# Editing a nanobody against MoaD

A valine sits on a short helix of the bacterial molybdenum cofactor biosynthesis protein MoaD, a hydrophobic side chain among small alanine and serine neighbours. That helix and the nearby loops form the site for the 115-residue nanobody studied here. Every structure and every verdict on binding comes from computation, not measurement.

Target sequence: MKITVKLFATLRDFGPEIQEKSIPEKSTVASVVSSLSLPGNIPLLTIVNGVHTDPQTMLQEGDVLALFPPVGGG

Starting binder: QLQLVESGGGLVQAGGSMRLSCAASRNSDDYIHGWHRQAPGKQRELVAKIEDSDPDYADSVKGRFTISRDNTKNTVYLQMNSLKVEDTAVYYCAAIDERTLYFYWGQGTQVTVSS

The two are predicted to dock like this:
């Protein structure tokens, strides 16, 4: 099945801002993210079709997965 | 905090084989493990990952590389066969916490394939 992955903010330095990925059926958000080479030591915010979504959620055909770094607060 | 240490890199002739090891500092059964590589002037890219017992590979290494996992030793392996000059890169072990998507990276190990 095919999904769209979008990298926002500083994550865009680590891959294409928008990319289409062919993934196995029943793939989770975490499974897709594991195929990316994203920076370590920060948690990621995951948004599927505009909704904040648990990393273990299964993706569906045509889903849009948006990835954001956390908002810093110091 | 999970720490990852790669070993096994070095110089090898084209057509040769090499095995990389990635030792985790503690139990990592709940993590997705992978190997990524970065050639000079290029972005880091996925080579292989293993989720539970289910491996996945980049198209460029399918049939030549094998990822495996020994949970009793908290160690992940990458067996690289039929090596090509294009495989020359720094290889990084990765682990991702499936619940938080927090990436852990090793220090990297250099693999150089000479013709």

Residues are numbered sequentially along each chain, without an antibody numbering scheme. At the start, binder CDR1 and CDR2 meet the target helix around S31 and S34, while framework residues gather around target S37. CDR3 reaches from target V33 to the loop running from N41 to L44. Each mutant is made from the best design so far, called the current lead, and compared with it.

## I96L

Does I96L strengthen binding to the target? Yes, it is predicted to strengthen binding. This CDR3 residue rests against target V33 and S34 as either isoleucine or leucine, so the contacts alone do not explain the gain. Leucine branches farther from the backbone and may settle more comfortably against the helix. The edit is carried forward into the current lead.

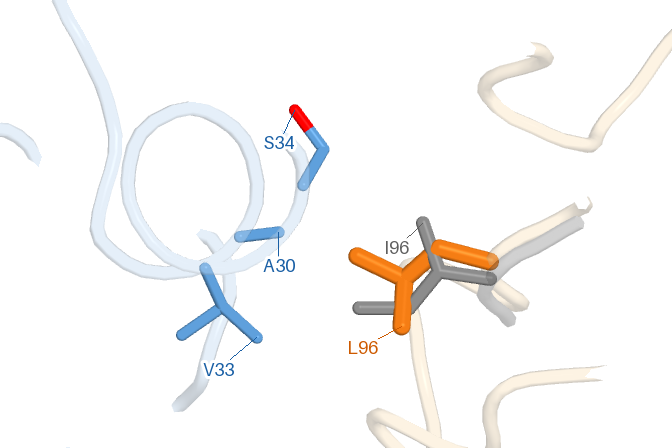
Binder edit I96L beside target A30, V33 and S34, with the old side chain gray, the new one orange and target residues blue. These views use one predicted model apiece and draw its polar contacts as dashes; only those that persist from model to model count as bonds in the text.

## F103V

Will F103V let the binder engage the target more strongly? No, about as strongly, according to the prediction. In CDR3, F103 lies against target V33, S34 and L38, whereas the smaller valine only grazes G40. Binder Y102 also loses its contact with target I42. Why these losses cost so little is unclear, and the current lead keeps F103.

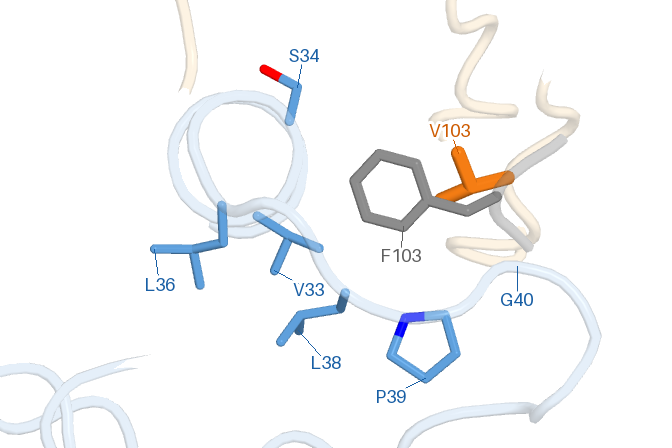
Binder edit F103V with target V33, S34, L38 and G40.

## F103H

Any binding penalty from F103H? Yes, a penalty is predicted. Histidine only brushes the target residues that phenylalanine rests on, along with L36, P39 and G40, although binder L96 gains contact with target A30. Since valine is tolerated in this same design, the cost may come from putting a polar ring in a largely nonpolar spot, more than from lost packing. The edit is dropped.

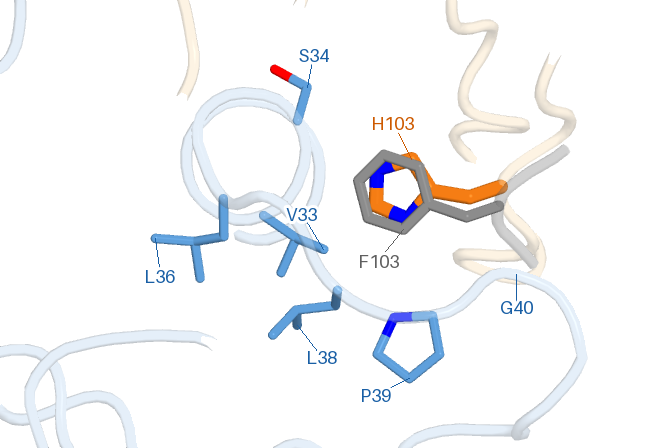
Binder edit F103H among target V33, S34, L36, L38, P39 and G40.

## Y102F

Does Y102F tighten the binder's hold? No, predicted binding stays about the same. The CDR3 tyrosine lies along target N41, I42 and P43 and hydrogen-bonds to the N41 backbone. Phenylalanine keeps the packing but loses that bond, while the backbone of binder E98 gains one to target Q56. The hydroxyl seems dispensable, or else its loss is offset. The current lead is unchanged.

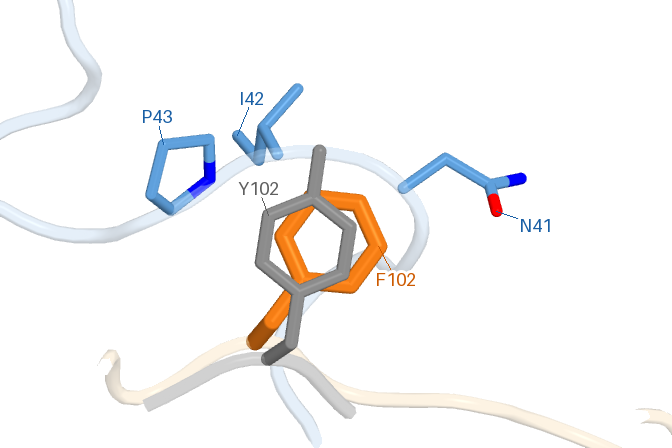
Binder edit Y102F beside target N41, I42 and P43.

## Y102P

Will Y102P let the binder engage MoaD more strongly? No, it is expected to engage less strongly. Proline gives up tyrosine's hydrogen bond and packing, leaving only faint contact with target N41 and I42. Next door, binder L101 comes away from target V33. Proline restricts the backbone, which may distort this stretch of CDR3, and the mutant is set aside.

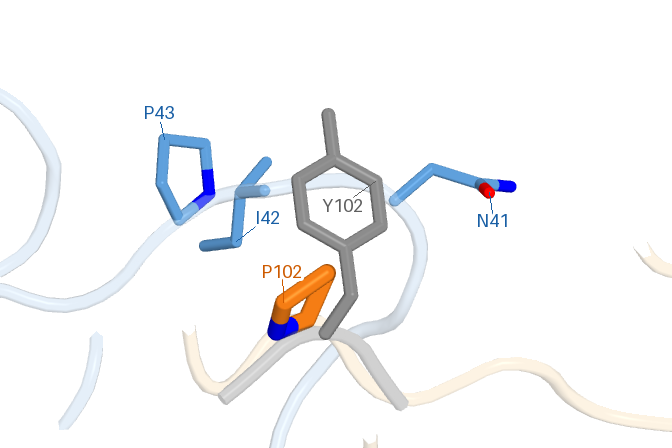
Binder edit Y102P at the target loop residues N41, I42 and P43.

## L101Y

Any binding penalty from L101Y? Yes, a large predicted penalty. This CDR3 leucine nestles among target A30, V33, L44 and P55, a hydrophobic pocket between helix and loops. The tyrosine mutant cannot be placed reliably on the target, so its contacts are unknown. A long, rigid ring with a polar tip plausibly fits the pocket poorly. L101 stays.

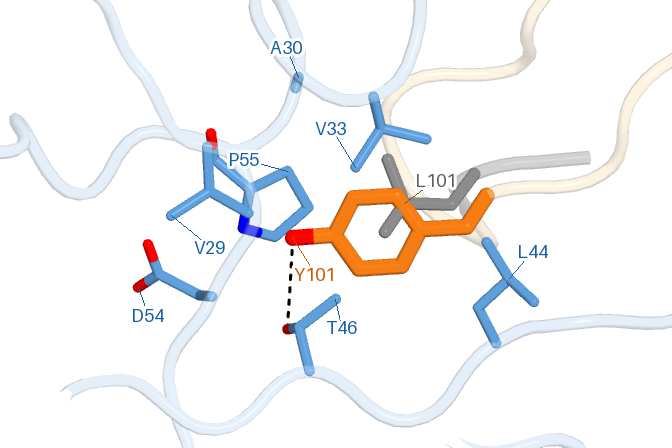
Binder edit L101Y with target residues including A30, V33, L44 and P55.

## L101D

Does L101D strengthen binding? No, computed binding gets far weaker. Again there is no trustworthy structure of the complex to compare with leucine's contacts. Aspartate branches much as leucine does, but burying its charge among nonpolar side chains would mean shedding water with little in return. That is a likely cause, and the current lead keeps its leucine.

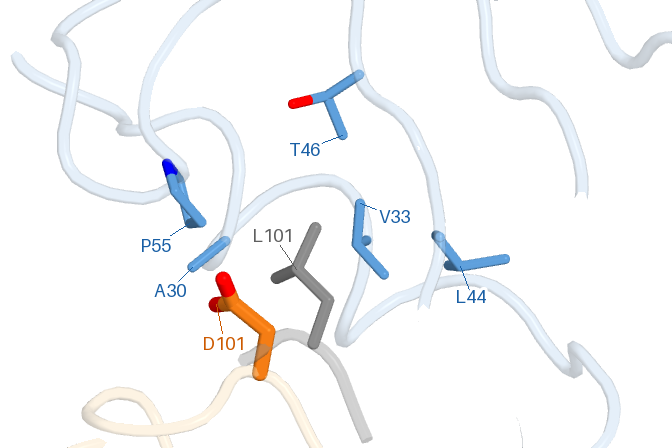
Binder edit L101D laid onto the current lead's pose, with target A30, V33, L44, T46 and P55.

## E51Q

Will E51Q make the binder hold on more strongly? No, about as strongly in the model. Binder E51, in CDR2, hydrogen-bonds to target S31, while the uncharged glutamine makes only glancing contact with it. The bond appears to add little, perhaps because water can satisfy these polar groups equally well. The edit is not kept.

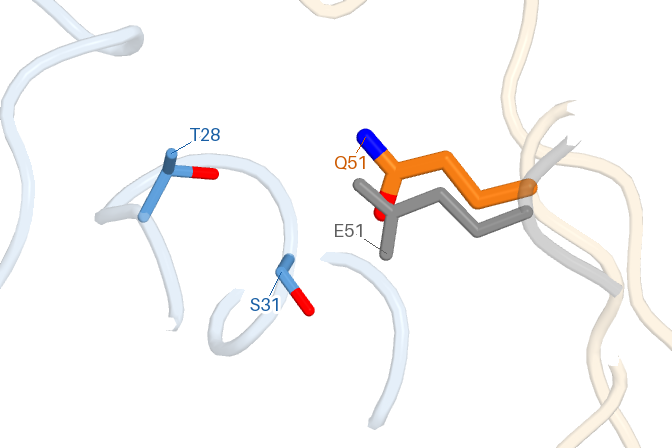
Binder edit E51Q near target T28 and S31.

## Y102T

Any binding penalty from Y102T? None; the prediction is a large bonus. Threonine still rests on target N41 and I42, but lacks tyrosine's contact with P43 and its hydrogen bond to the N41 backbone. The gains lie elsewhere: binder T100 and L101 now form backbone-to-backbone hydrogen bonds with target L44, and binder I32 reaches target A30.

Threonine is small and favors an extended backbone, so it may let CDR3 lie along the target loop in a way that neither an aromatic ring nor proline allows. The current lead becomes I96L/Y102T.

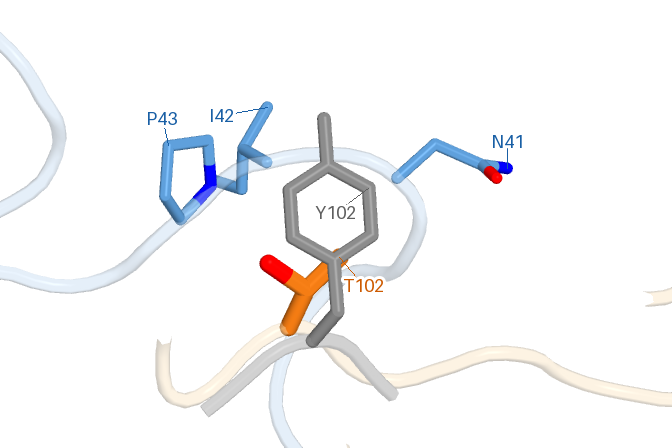
Binder edit Y102T alongside target N41, I42 and P43.

## E98T

Does E98T strengthen binding to MoaD? Yes, modelled binding is stronger. Both side chains at this CDR3 position touch target A30, but with threonine the backbone also hydrogen-bonds to target Q56. Binder L96 gains contact with target A30, while binder T100 loses its backbone bond to target L44. The shorter, neutral residue may seat the loop better overall. The current lead is now I96L/E98T/Y102T.

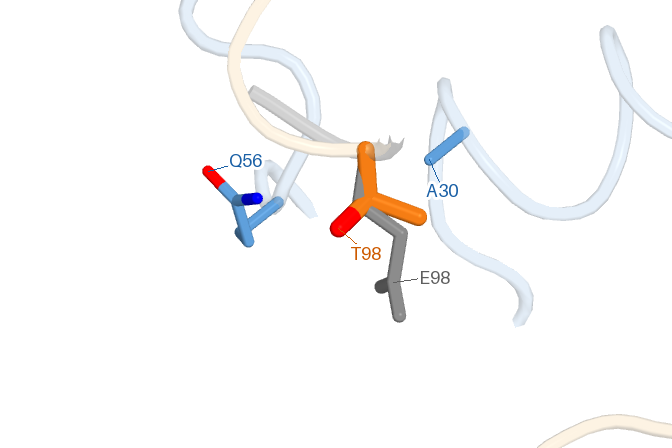
Binder edit E98T with target A30 and Q56.

## L101P

Will L101P let the binder engage the target more strongly? No, far less strongly, by prediction. In the current lead, L101 contacts target A30, V33, L44, T46 and P55, and its backbone pairs with that of L44. The mutant yields no dependable pose. Proline lacks both leucine's reach and a backbone NH, so it could compromise the packing and the pairing together. The edit is discarded.

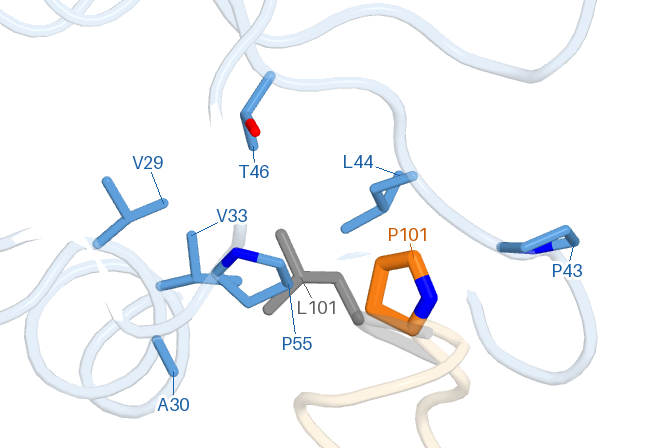
Binder edit L101P laid onto the current lead's pose, with target residues including A30, V33, L44 and P55.

## F103H on I96L/E98T/Y102T

Any binding penalty from F103H in this setting? Yes, there is again a predicted penalty. Histidine retains the packing on target V33 and L38 and the backbone bond to N41. It loses contact with target S34 but hydrogen-bonds to the L36 backbone, and binder T100 regains its bond to target L44. The added bonds apparently fail to repay the cost of burying a more polar ring, and F103 remains.

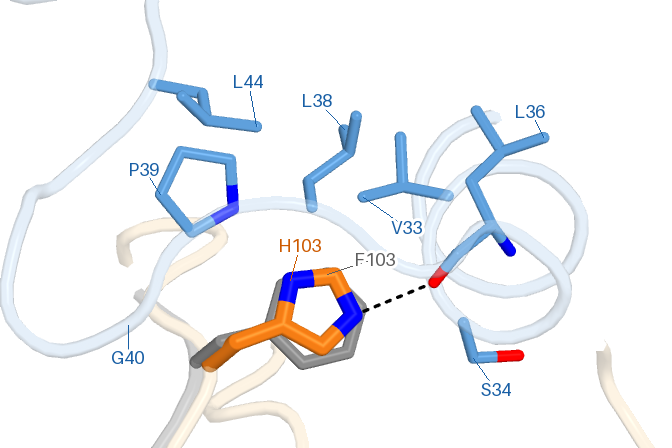
Binder edit F103H with target residues including V33, S34, L36 and L38.

## L101W

Does L101W strengthen binding? No, predicted binding gets much weaker. Tryptophan keeps all of leucine's partners, including the backbone bond to target L44, and also reaches target V29. However, binder L96 loses target A30, and binder T98 loses its bond to target Q56. The bulky ring may fit only by displacing the rest of CDR3, so touching more of the target need not help. Leucine is retained.

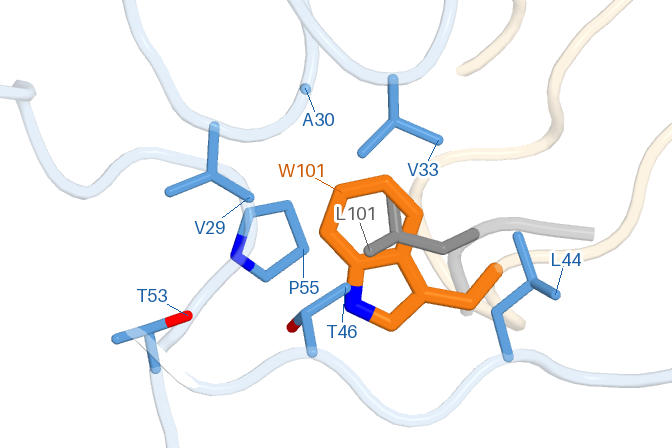
Binder edit L101W amid target V29, A30, V33, L44, T46, T53 and P55.

## L96Y

Will L96Y let the binder grip more strongly? No, the computed grip is far weaker. Tyrosine touches target A30, V33 and S34, just as leucine does. Farther along CDR3, though, T98 loses its bond to target Q56 and L101 loses contact with target A30 and T46. The larger ring probably acts as a wedge between binder and helix. The current lead keeps L96.

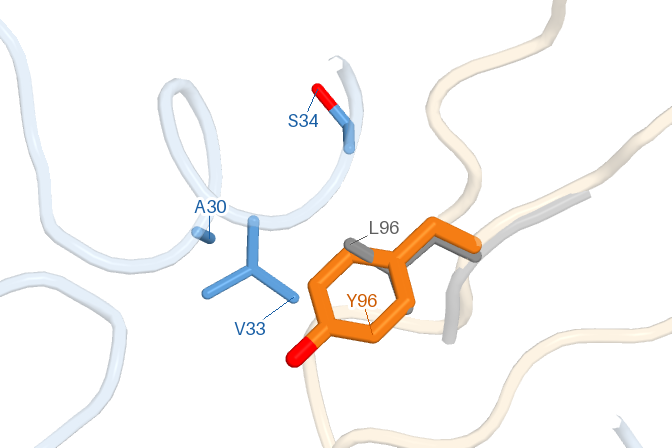
Binder edit L96Y against target A30, V33 and S34.

## K49N

Any binding penalty from K49N? Yes, a heavy one is predicted. This CDR2 lysine hydrogen-bonds to the side chains of target S31 and S34 and to the S31 backbone, while lying against S34. Asparagine merely skims target S34 and S35. The bonds from binder E51 to target S31 and from binder L101 to target L44 also disappear. Asparagine seems too short to sustain this network, and the edit is left behind.

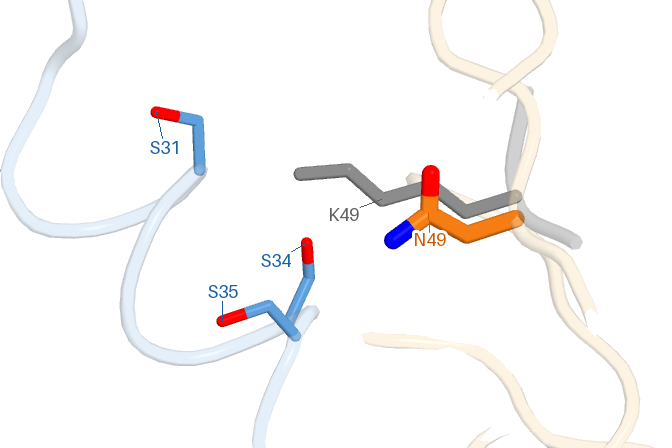
Binder edit K49N beside target S31, S34 and S35.

## K49H

Does K49H strengthen binding to the target? No, binding is expected to get far weaker. The modelled complex is too uncertain to show what replaces lysine's bonds to target S31 and S34. Like asparagine, histidine is polar but lacks a long, flexible arm ending in a positive charge, which may be what this part of the helix needs. K49 stays.

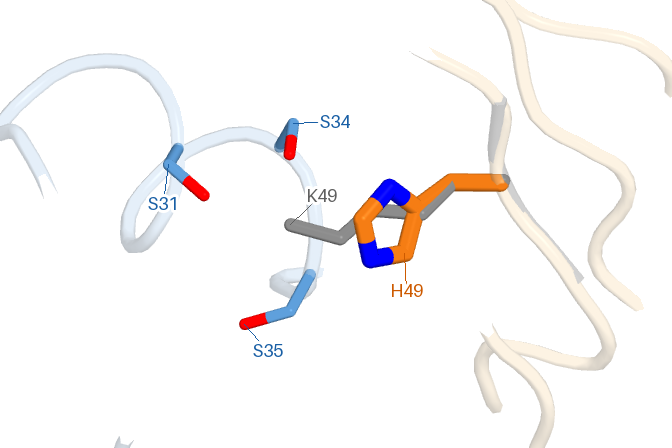
Binder edit K49H laid onto the current lead's pose, with target S31, S34 and S35.

## F103V on I96L/E98T/Y102T

Will F103V let this version of the binder engage more strongly? No, it is predicted to engage far less strongly. Valine keeps the backbone bond to target N41 but loses the ring's packing on V33, S34 and L38. The backbone bond to target L44 also shifts from binder L101 to T100. The same edit is roughly neutral before Y102T and E98T are added, which suggests that the reseated CDR3 depends more on the ring. The current lead stands.

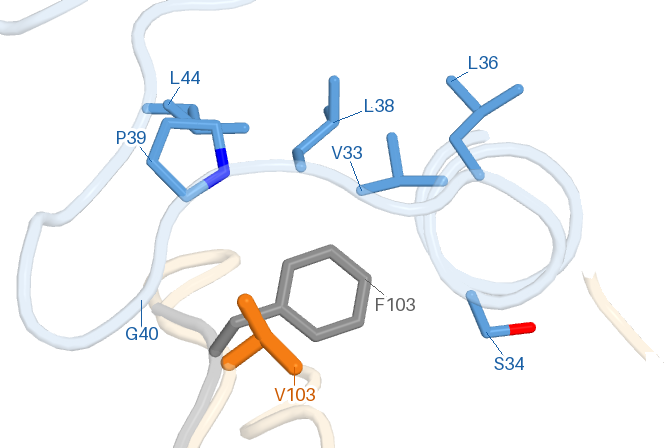
Binder edit F103V with target residues including V33, S34, L38 and L44.

## I96L/E98T/Y102T

The best design overall is I96L/E98T/Y102T. Its modelled interface is confident, and it is predicted to bind far better than the starting binder.

Final binder: QLQLVESGGGLVQAGGSMRLSCAASRNSDDYIHGWHRQAPGKQRELVAKIEDSDPDYADSVKGRFTISRDNTKNTVYLQMNSLKVEDTAVYYCAALDTRTLTFYWGQGTQVTVSS

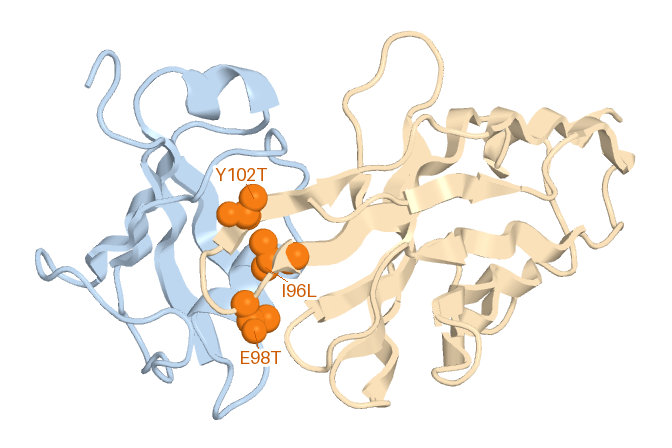
The whole final complex, with the target pale blue, the binder pale orange and binder side chains L96, T98 and T102 as orange spheres.

Against this site, the predictions favor well-fitted hydrophobic side chains around target V33. Binder L101 fills the pocket lined by target A30, V33, L44, T46 and P55, binder L96 lies on the helix, and binder F103 spans target V33, S34 and L38. Among these, the predictions prefer threonine at 102, where it accompanies backbone pairing with target L44, and at 98, where the backbone bonds to target Q56.

On the polar side, they favor lysine at binder position 49 to reach target S31 and S34, while position 51 accepts glutamate or glutamine. The framework contacts around target S37 are present in both the starting and final designs, but no mutant tests them.

The predictions argue against large rings at binder positions 96 and 101, a negative charge at 101, proline at 101 or 102, and shorter polar residues at 49. At 103 they disfavor histidine and, once both threonines are in place, valine. Overall they favor side chains that suit their own patch of MoaD while leaving the CDR3 backbone free to lie against the target.